# Nanobody design against Rhodanobacter SecA

The target is preprotein translocase subunit SecA from Rhodanobacter, the motor that drives protein export in bacteria. The sequence used here may be just one domain of it.

Target sequence: MGIRESDRITAGLRYVAEEVSVHRDDFRRDQHPGGSALLEGCESLGYVQRGDGESGDRYAMTAAGLRRLAHAEPAPSAED

Starting nanobody (VHH): QVQLVESGGGSVQAGGSLRLSCAASGQLSGSVIVGWFRQAPGKEREGVAALKVKPGKTYYADSVKGRFTVSLDNAKNTVYLQMNSLKPEDTALYYCAALSIDPNQSGRLFYYFYWGQGTQVTVSA

Predicted structure:
Amino acid sequence: MGIRESDRITAGLRYVAEEVSVHRDDFRRDQHPGGSALLEGCESLGYVQRGDGESGDRYAMTAAGLRRLAHAEPAPSAED
Amino acid sequence: QVQLVESGGGSVQAGGSLRLSCAASGQLSGSVIVGWFRQAPGKEREGVAALKVKPGKTYYADSVKGRFTVSLDNAKNTVYLQMNSLKPEDTALYYCAALSIDPNQSGRLFYYFYWGQGTQVTVSA
Repeated sequence: MGIRESDRITAGLRYVAEEVSVHRDDFRRDQHPGGSALLEGCESLGYVQRGDGESGDRYAMTAAGLRRLAHAEPAPSAED
Repeated sequence: QVQLVESGGGSVQAGGSLRLSCAASGQLSGSVIVGWFRQAPGKEREGVAALKVKPGKTYYADSVKGRFTVSLDNAKNTVYLQMNSLKPEDTALYYCAALSIDPNQSGRLFYYFYWGQGTQVTVSA
């Protein structure tokens, strides 16, 4: 029973969606272990975007990230 | 099925204001997050503002902070983007998108995504 990368991406994106905007350090702490790599992967895949200027350490969902979340939640009984 | 319809776009001179609307054709259930996005010609789509309806969290891109305000009219199922002090660089096709987070009977969270067709905003120097 391992944790798939796709399940980790989904969990990370749910966290960002629920918070609307998250600080890099909060994401790393709350998505432990491997939160830094997960955040970098989500950004590289285009699911989150990093702010600039004063918000350079914060991330928010992209449209692609929102779409990814909507497709990731299967019917509960079929997927458990 | 719920659909989102944007309106309120148009042409204005720099320094002007516009108010965009994102109206839902039906009731969105559960927790709702609405995002405004824009895409200028030859550029990638970027997030502009977002609102989580409860507890009312907001996000604004640095380029629009202090100029744009997102708000909700629950009675009309409509989210607004008030755009003040517009600049030529705000010229883009503006989209709204919504994510509905709805628990089912087992308590699992279902995520539903809705997307609008876009409304054009053009700001001349």

The site combines two helical stretches of the target, around Arg14 to Glu19 and Ala63 to Ala70, with nearby strands, loops and a proline-containing tail. All structures and binding outcomes here are computed, and none is measured. Numbering is sequential along each chain, with no antibody scheme, and every mutation is in the nanobody.

## 1. Phe113 to Leu

Phe113 in CDR3 packs against the target's Leu66, Arg67 and Ala70. In the model, mutating it to Leu seems to help binding, and this becomes the best design so far.

Leucine keeps target Leu66 and Arg67 but gives up Ala70. A smaller hydrophobic side chain may sit more easily on this helix, though contacts also shift around the nanobody's Tyr59 and Asp62.

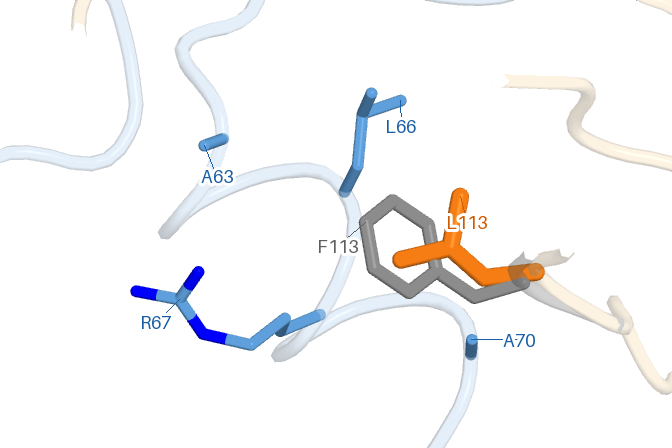
Phe113 to Leu beside target Leu66, Arg67 and Ala70, with the old side chain gray, the new one orange and target residues blue. Throughout, dashed lines are the polar contacts of just the one model drawn; the description keeps to bonds found in a majority of the models.

## 2. Thr58 to Ile, Tyr112 to His

Thr58 in CDR2 only grazes the target's Val20 and Asp52, and Tyr112 in CDR3 has no lasting contact. For this variant, we'd expect binding on par with the best design so far, which stays in place.

Both new residues remain peripheral, which probably explains the tolerance, although the nanobody's Leu99 loses its packing on target Leu66.

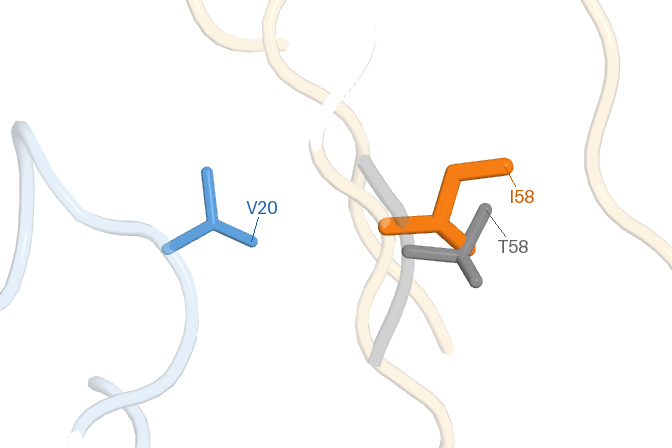
Thr58 to Ile beside target Val20.

## 3. Ile101 to Lys, Tyr112 to Val, Leu113 to Asp

In CDR3, Ile101 brushes the target's Glu18, Tyr112 makes no stable contact, and Leu113 rests on target Leu66 and Arg67. Against the best design so far, the variant is predicted to lose on affinity.

The model cannot place it reliably. Putting aspartate's charge against a leucine is a plausible cost, but the mutations cannot be separated.

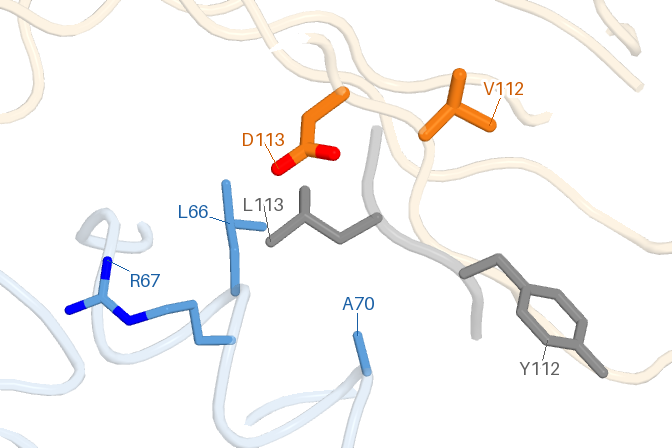
Leu113 to Asp and Tyr112 to Val, overlaid on the earlier pose, with target Leu66, Arg67 and Ala70.

## 4. Ile33 to Tyr, Leu99 to Tyr

Ile33 in CDR1 packs against the target's Val20, and Leu99 in CDR3 against its Leu66. Predicted affinity with both tyrosines is far lower than for the best design so far.

No dependable complex emerges. Either ring might crowd a space that suits a smaller aliphatic side chain.

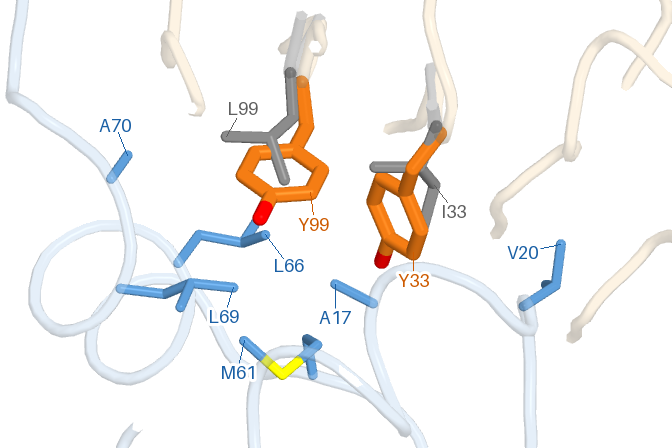
Leu99 to Tyr and Ile33 to Tyr with target Ala17, Val20, Leu66 and Leu69.

## 5. Leu99 to Val

Leu99, which lies against the target's Leu66, now changes alone. The mutation to Val seems to hurt predicted binding.

Valine hardly reaches target Leu66. New packing by the nanobody's Ile101, Leu109 and Leu113 apparently does not make up for it.

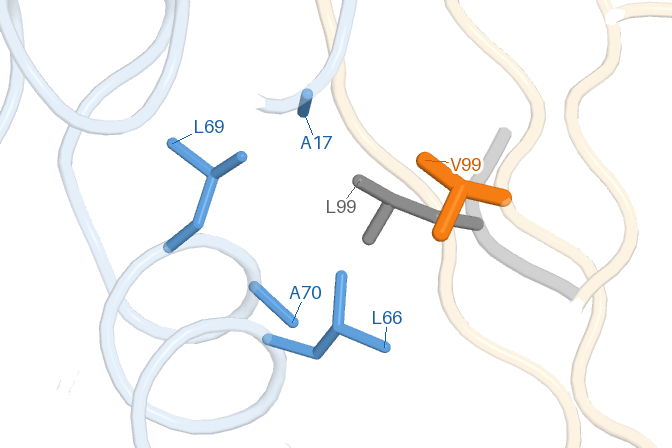
Leu99 to Val with target Ala17, Leu66, Leu69 and Ala70.

## 6. Leu99 to Ile

The same leucine, the partner of target Leu66, becomes its isomer. We'd expect weaker binding than for the best design so far.

Isoleucine still packs on target Leu66, so reach alone cannot explain the results here, and the nanobody's Arg108 loses its hydrogen bond to the backbone of target Pro74. Valine and isoleucine both branch next to the backbone, which suggests that leucine's shape matters.

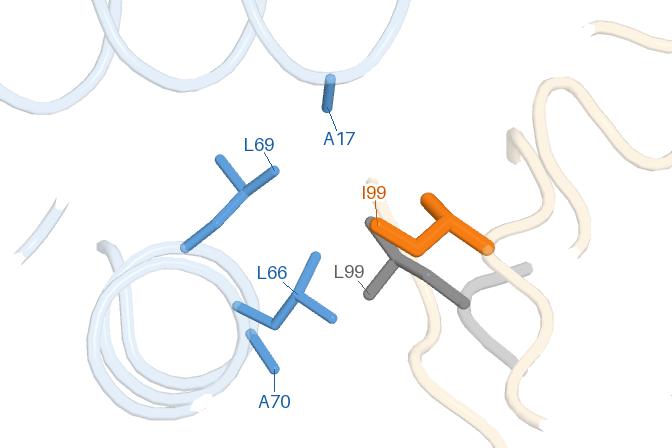
Leu99 to Ile with target Ala17, Leu66, Leu69 and Ala70.

## 7. Tyr111 to Trp

Tyr111 in CDR3 lies against the target's Arg14 and Leu69. The Trp variant is predicted to lose on affinity to the best design so far.

Tryptophan keeps those partners and adds target Glu18, but the nanobody's Arg108 comes away from target Pro74. The larger ring may displace the rest of the loop.

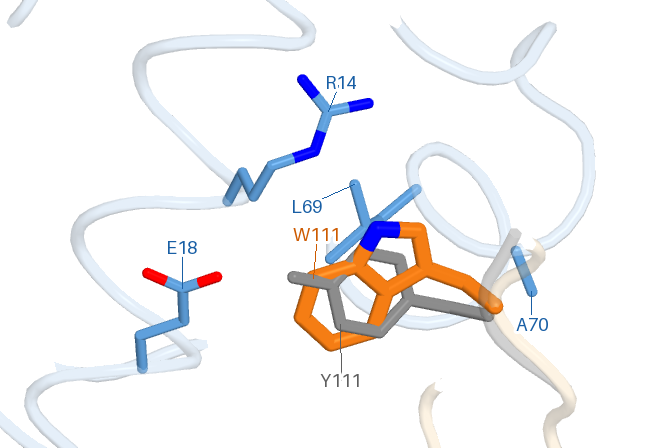
Tyr111 to Trp with target Arg14, Glu18, Leu69 and Ala70.

## 8. Arg108 to Lys, Tyr111 to Arg

Arg108 in CDR3 packs on the target's Pro74 and hydrogen-bonds to its backbone, while Tyr111 touches target Arg14 and Leu69. The variant's computed affinity is lower.

Its placement is uncertain. Arginine at 111 could bring positive charge near target Arg14, and lysine may not reproduce the contacts at 108.

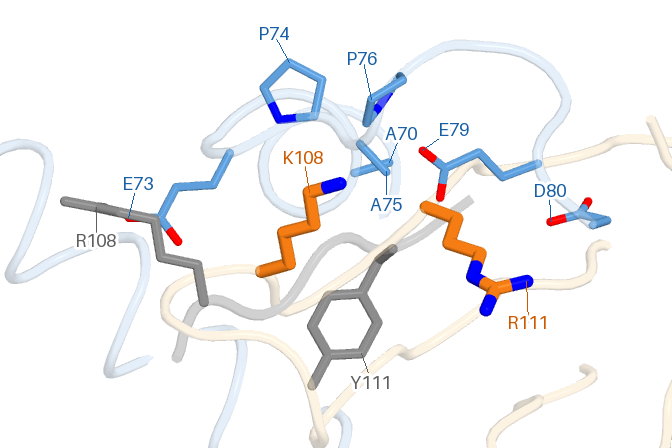
Tyr111 to Arg and Arg108 to Lys with target Ala70, Glu73, Pro74 and Asp80.

## 9. Leu99 to Thr, Phe110 to Asn

These CDR3 residues cover the target's Leu66 and Pro74, respectively. In the prediction, the pair of mutations seems to hurt binding badly.

The model settles on no clear arrangement. Both swap hydrophobic side chains for smaller polar ones, probably leaving nonpolar target surface poorly covered.

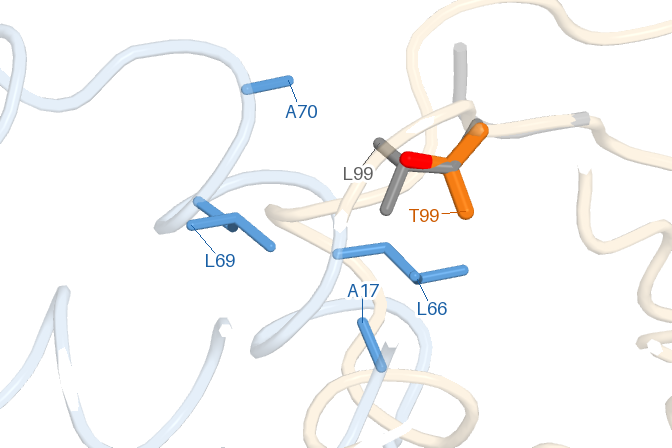
Leu99 to Thr, overlaid on the earlier pose, with target Ala17, Leu66, Leu69 and Ala70.

## 10. Thr58 to Val

Thr58 makes only glancing contact with the target's Val20 and Asp52. With Val, we'd expect binding to match the best design so far, which is retained.

Valine still skims target Val20. A few other nanobody contacts with target Glu18 and Asp52 drop away, but the threonine hydroxyl appears dispensable.

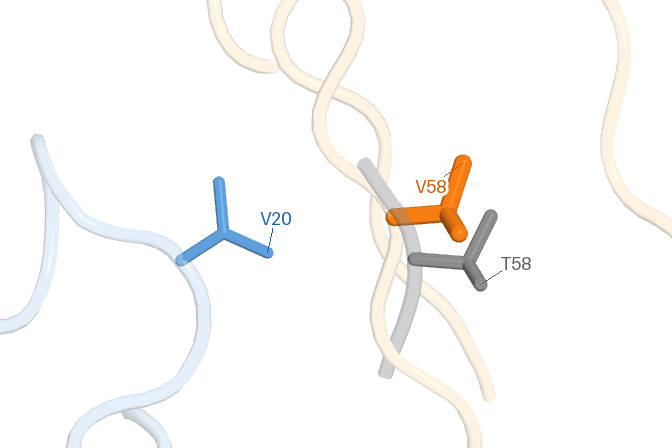
Thr58 to Val beside target Val20.

## 11. Ala50 to Trp, Leu109 to Trp

Ala50 in CDR2 lightly touches the target's Val20, and Leu109 in CDR3 skims its Pro74 and Ala75. The variant is predicted to tie on affinity and is not carried forward.

Trp50 packs on target Gln49 and Ala60 and hydrogen-bonds to the Met61 backbone, while Trp109 meets target Arg14. The nanobody's Arg108 loses its hydrogen bond to target Pro74, so gains and losses may cancel.

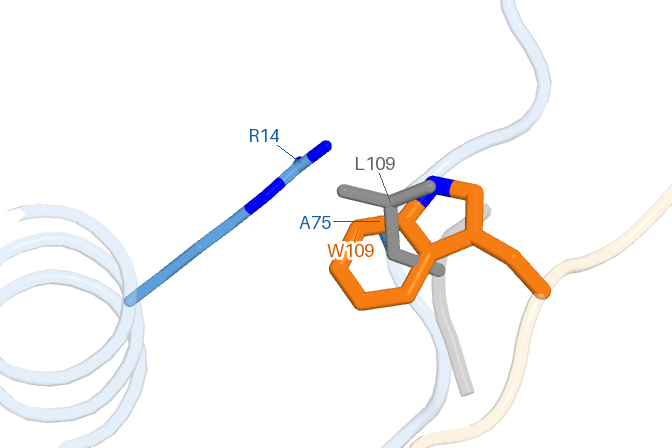
Leu109 to Trp with target Arg14 and Ala75.

## 12. Leu109 to Ser, Leu113 to Ile

Leu109 grazes the target's Pro74 and Ala75, and Leu113 sits on its Leu66 and Arg67. Modelled affinity is lower than for the best design so far.

There is no trustworthy structure to interpret. Lost hydrophobic surface at 109 or altered branching at 113 could be responsible.

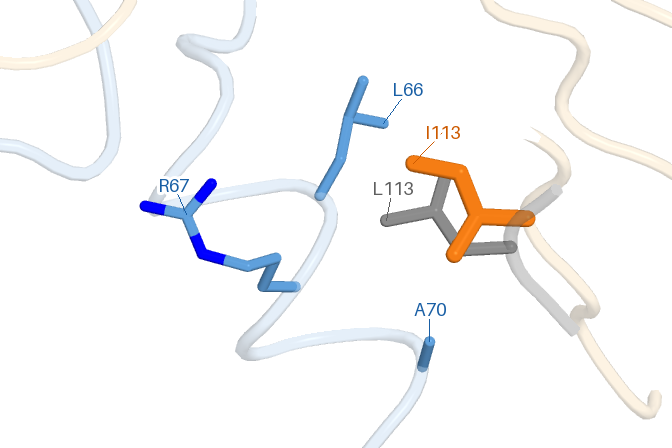
Leu113 to Ile with target Leu66, Arg67 and Ala70.

## 13. Pro103 to Ile, Arg108 to Tyr

Pro103 in CDR3 has no consistent target contact, and Arg108 packs on and hydrogen-bonds to target Pro74. These mutations seem to help predicted binding greatly, giving a new best design so far.

Tyr108 lies along target Pro74, Ala75 and Pro76, and Ile103 reaches Ser77. The nanobody's Ser31 and Ile101 also engage target Glu18. Aromatic rings pack well against prolines, and removing Pro103 may let the loop adjust, but neither mutation is tested alone.

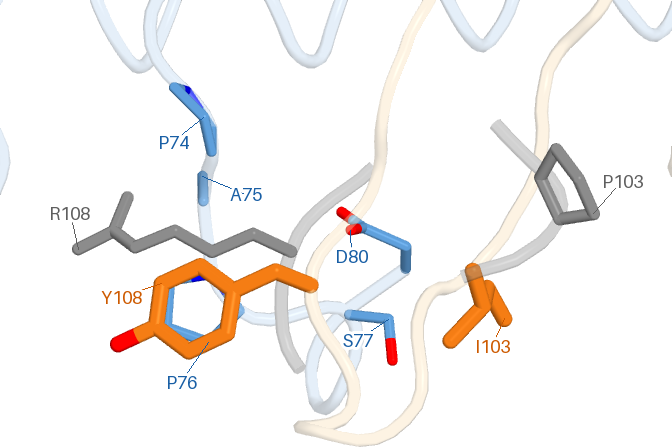
Arg108 to Tyr and Pro103 to Ile with target Pro74, Ala75, Pro76 and Ser77.

## 14. Leu109 to Arg

Leu109 now packs against the target's Arg14 and Ser77, with a backbone hydrogen bond to Ala75. For the Arg variant, we'd expect weaker binding than for the best design so far.

Arginine forms a salt bridge with target Glu18, but it sits near the like charge of Arg14 and loses the tail contacts. The nanobody's Ser31 and Lys52 also lose bonds to target Glu18, so the new bridge probably just displaces existing ones.

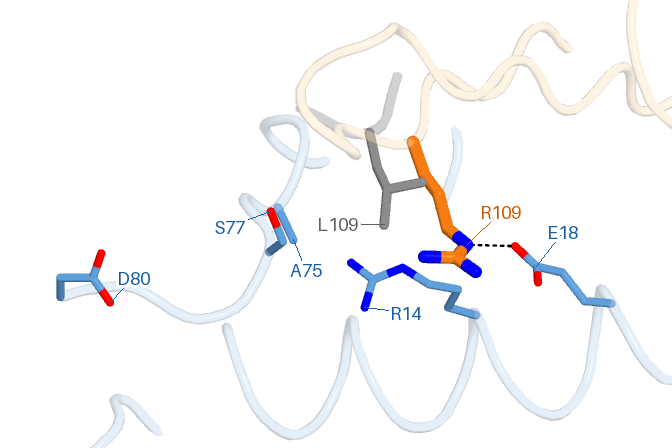
Leu109 to Arg with target Arg14, Glu18, Ala75 and Ser77.

## 15. Tyr111 to Arg

Tyr111 now spans the target's Thr10, Arg14, Leu69 and Ala72. Against the best design so far, the Arg variant is predicted to lose on affinity.

Arginine keeps target Leu69 and hydrogen-bonds to the backbone of Ala72 and Glu73, but leaves Thr10 and Arg14. Together with the tryptophan result, this suggests a need for a ring of about tyrosine's size.

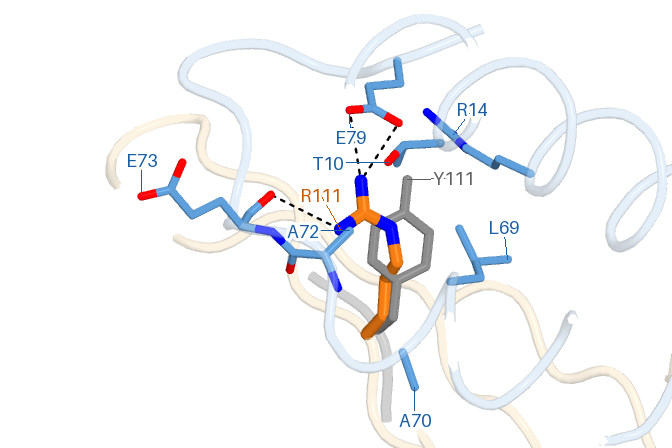
Tyr111 to Arg with target Thr10, Arg14, Leu69, Ala72 and Glu73.

## 16. Ser31 to Tyr, Lys52 to Gln, Leu99 to Glu

Ser31 in CDR1 hydrogen-bonds to the target's Glu18, Lys52 in CDR2 holds it through a salt bridge and a bond to its backbone, and Leu99 covers target Leu66. The variant's predicted affinity is far lower.

The complex cannot be modelled with confidence. Losing lysine's charge and putting glutamate at a hydrophobic contact are both plausible causes.

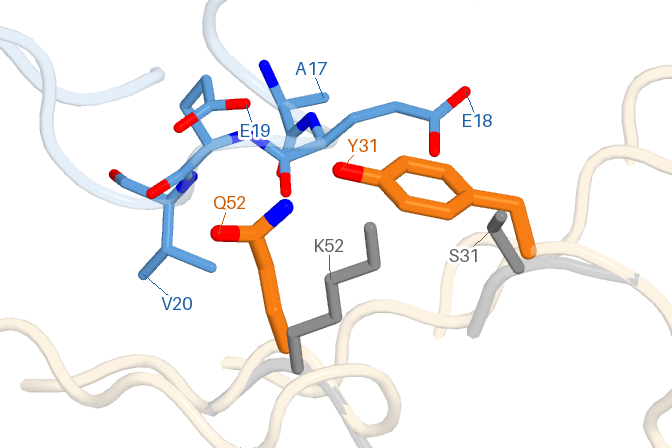
Lys52 to Gln and Ser31 to Tyr, overlaid on the earlier pose, with target Ala17, Glu18, Glu19 and Val20.

## 17. Ser31 to Arg, Tyr59 to Asn, Ile103 to Val

Ser31 hydrogen-bonds to the target's Glu18, and Ile103 touches its Ser77. Tyr59 in CDR2 packs on target Val20, Ser21, Gly51 and Ala60 and hydrogen-bonds to Gln49. In the model, the combination seems to help binding, and it becomes the best design so far.

Arg31 forms a salt bridge with target Glu18, Asn59 keeps only Val20 and Ser21, and Val103 has no lasting contact. The nanobody's Asp62 and Lys65 gain hydrogen bonds to target Ser55. The added charge pairing is an appealing explanation, but it is not isolated.

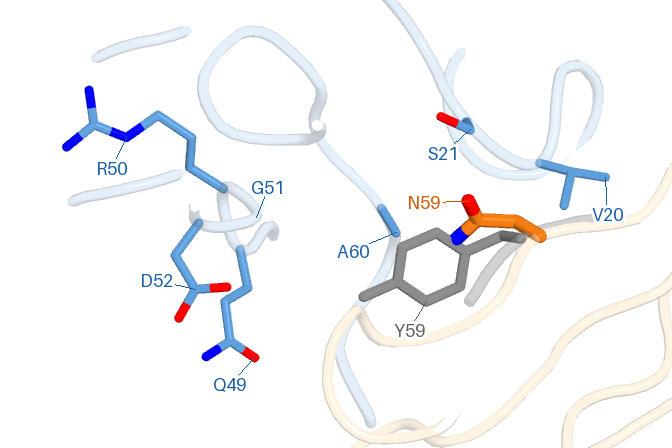
Tyr59 to Asn with target Val20, Ser21, Gln49, Gly51 and Ala60.

## 18. Ala50 to Asp

Ala50 just brushes the target's Val20. With Asp, we'd expect much weaker binding than for the best design so far.

No reliable pose is found. Since a variant with tryptophan here was tolerated, the likelier problem is a charge buried beside target Val20 rather than size.

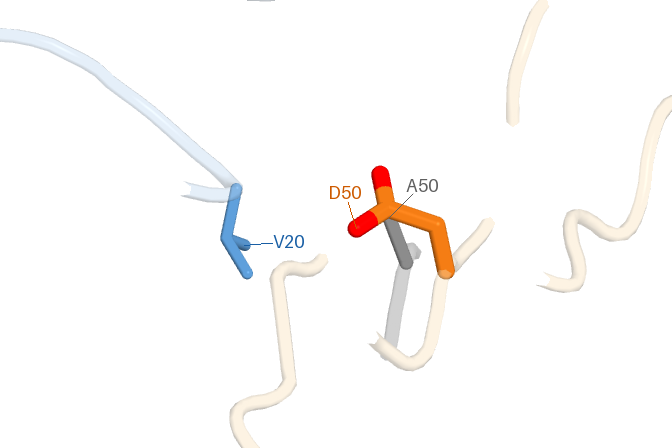
Ala50 to Asp beside target Val20.

## 19. Arg31 to Thr, Leu99 to Pro, Gly107 to Phe

Arg31 pairs with the target's Glu18, Leu99 packs on its Leu66, and Gly107 in CDR3 makes a backbone hydrogen bond with its Ser77. The variant is predicted to lose heavily on affinity.

The model gives no convincing complex. Threonine cannot form the salt bridge, and either of the other mutations could distort CDR3.

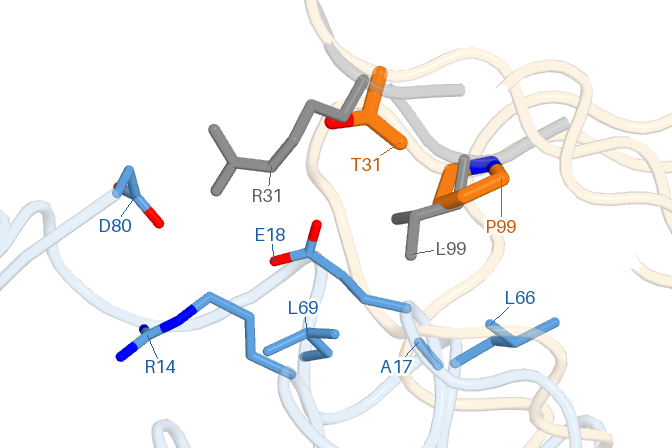
Arg31 to Thr and Leu99 to Pro, overlaid on the earlier pose, with target Arg14, Glu18, Leu66 and Leu69.

## What the target wants from a binder

The best overall is design 17, which has a confidently modelled interface and is predicted to bind far better than the start. It carries Ser31 to Arg, Tyr59 to Asn, Pro103 to Val, Arg108 to Tyr and Phe113 to Leu.

Final sequence: QVQLVESGGGSVQAGGSLRLSCAASGQLSGRVIVGWFRQAPGKEREGVAALKVKPGKTNYADSVKGRFTVSLDNAKNTVYLQMNSLKPEDTALYYCAALSIDVNQSGYLFYYLYWGQGTQVTVSA

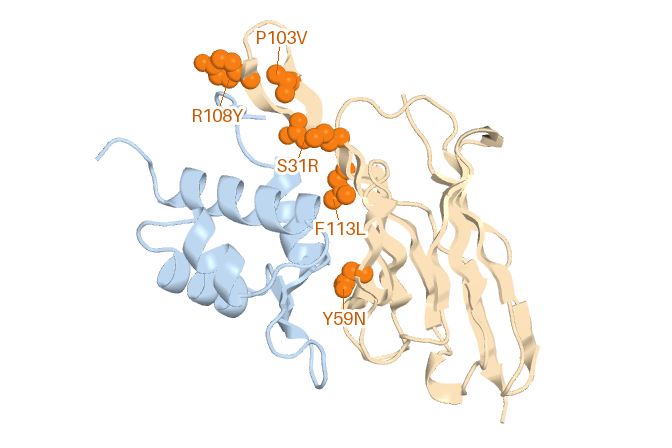
The final complex, with the target pale blue, the nanobody pale orange and side chains that differ from the start as orange spheres.

The predictions favor hydrophobic cover for the target helix around Leu66, supplied by the nanobody's Leu99, Leu113 and framework Phe37. Every variant that replaces Leu99 fares worse, even with isoleucine. They also favor tyrosine at 111, between target Arg14 and Leu69, and a CDR3 that follows the target's tail, with Tyr108 and Phe110 against its prolines and backbone bonds from Gly107 and Leu109.

Positive charge suits the target's Glu18 and Glu19 when it comes from the nanobody's Arg31, Lys52 and Lys57, though none of these is tested alone. Positions 58 and 112 appear tolerant. The predictions argue against arginine at 109 or 111, aspartate at 50, and polar or charged replacements for the hydrophobic residues facing target Leu66.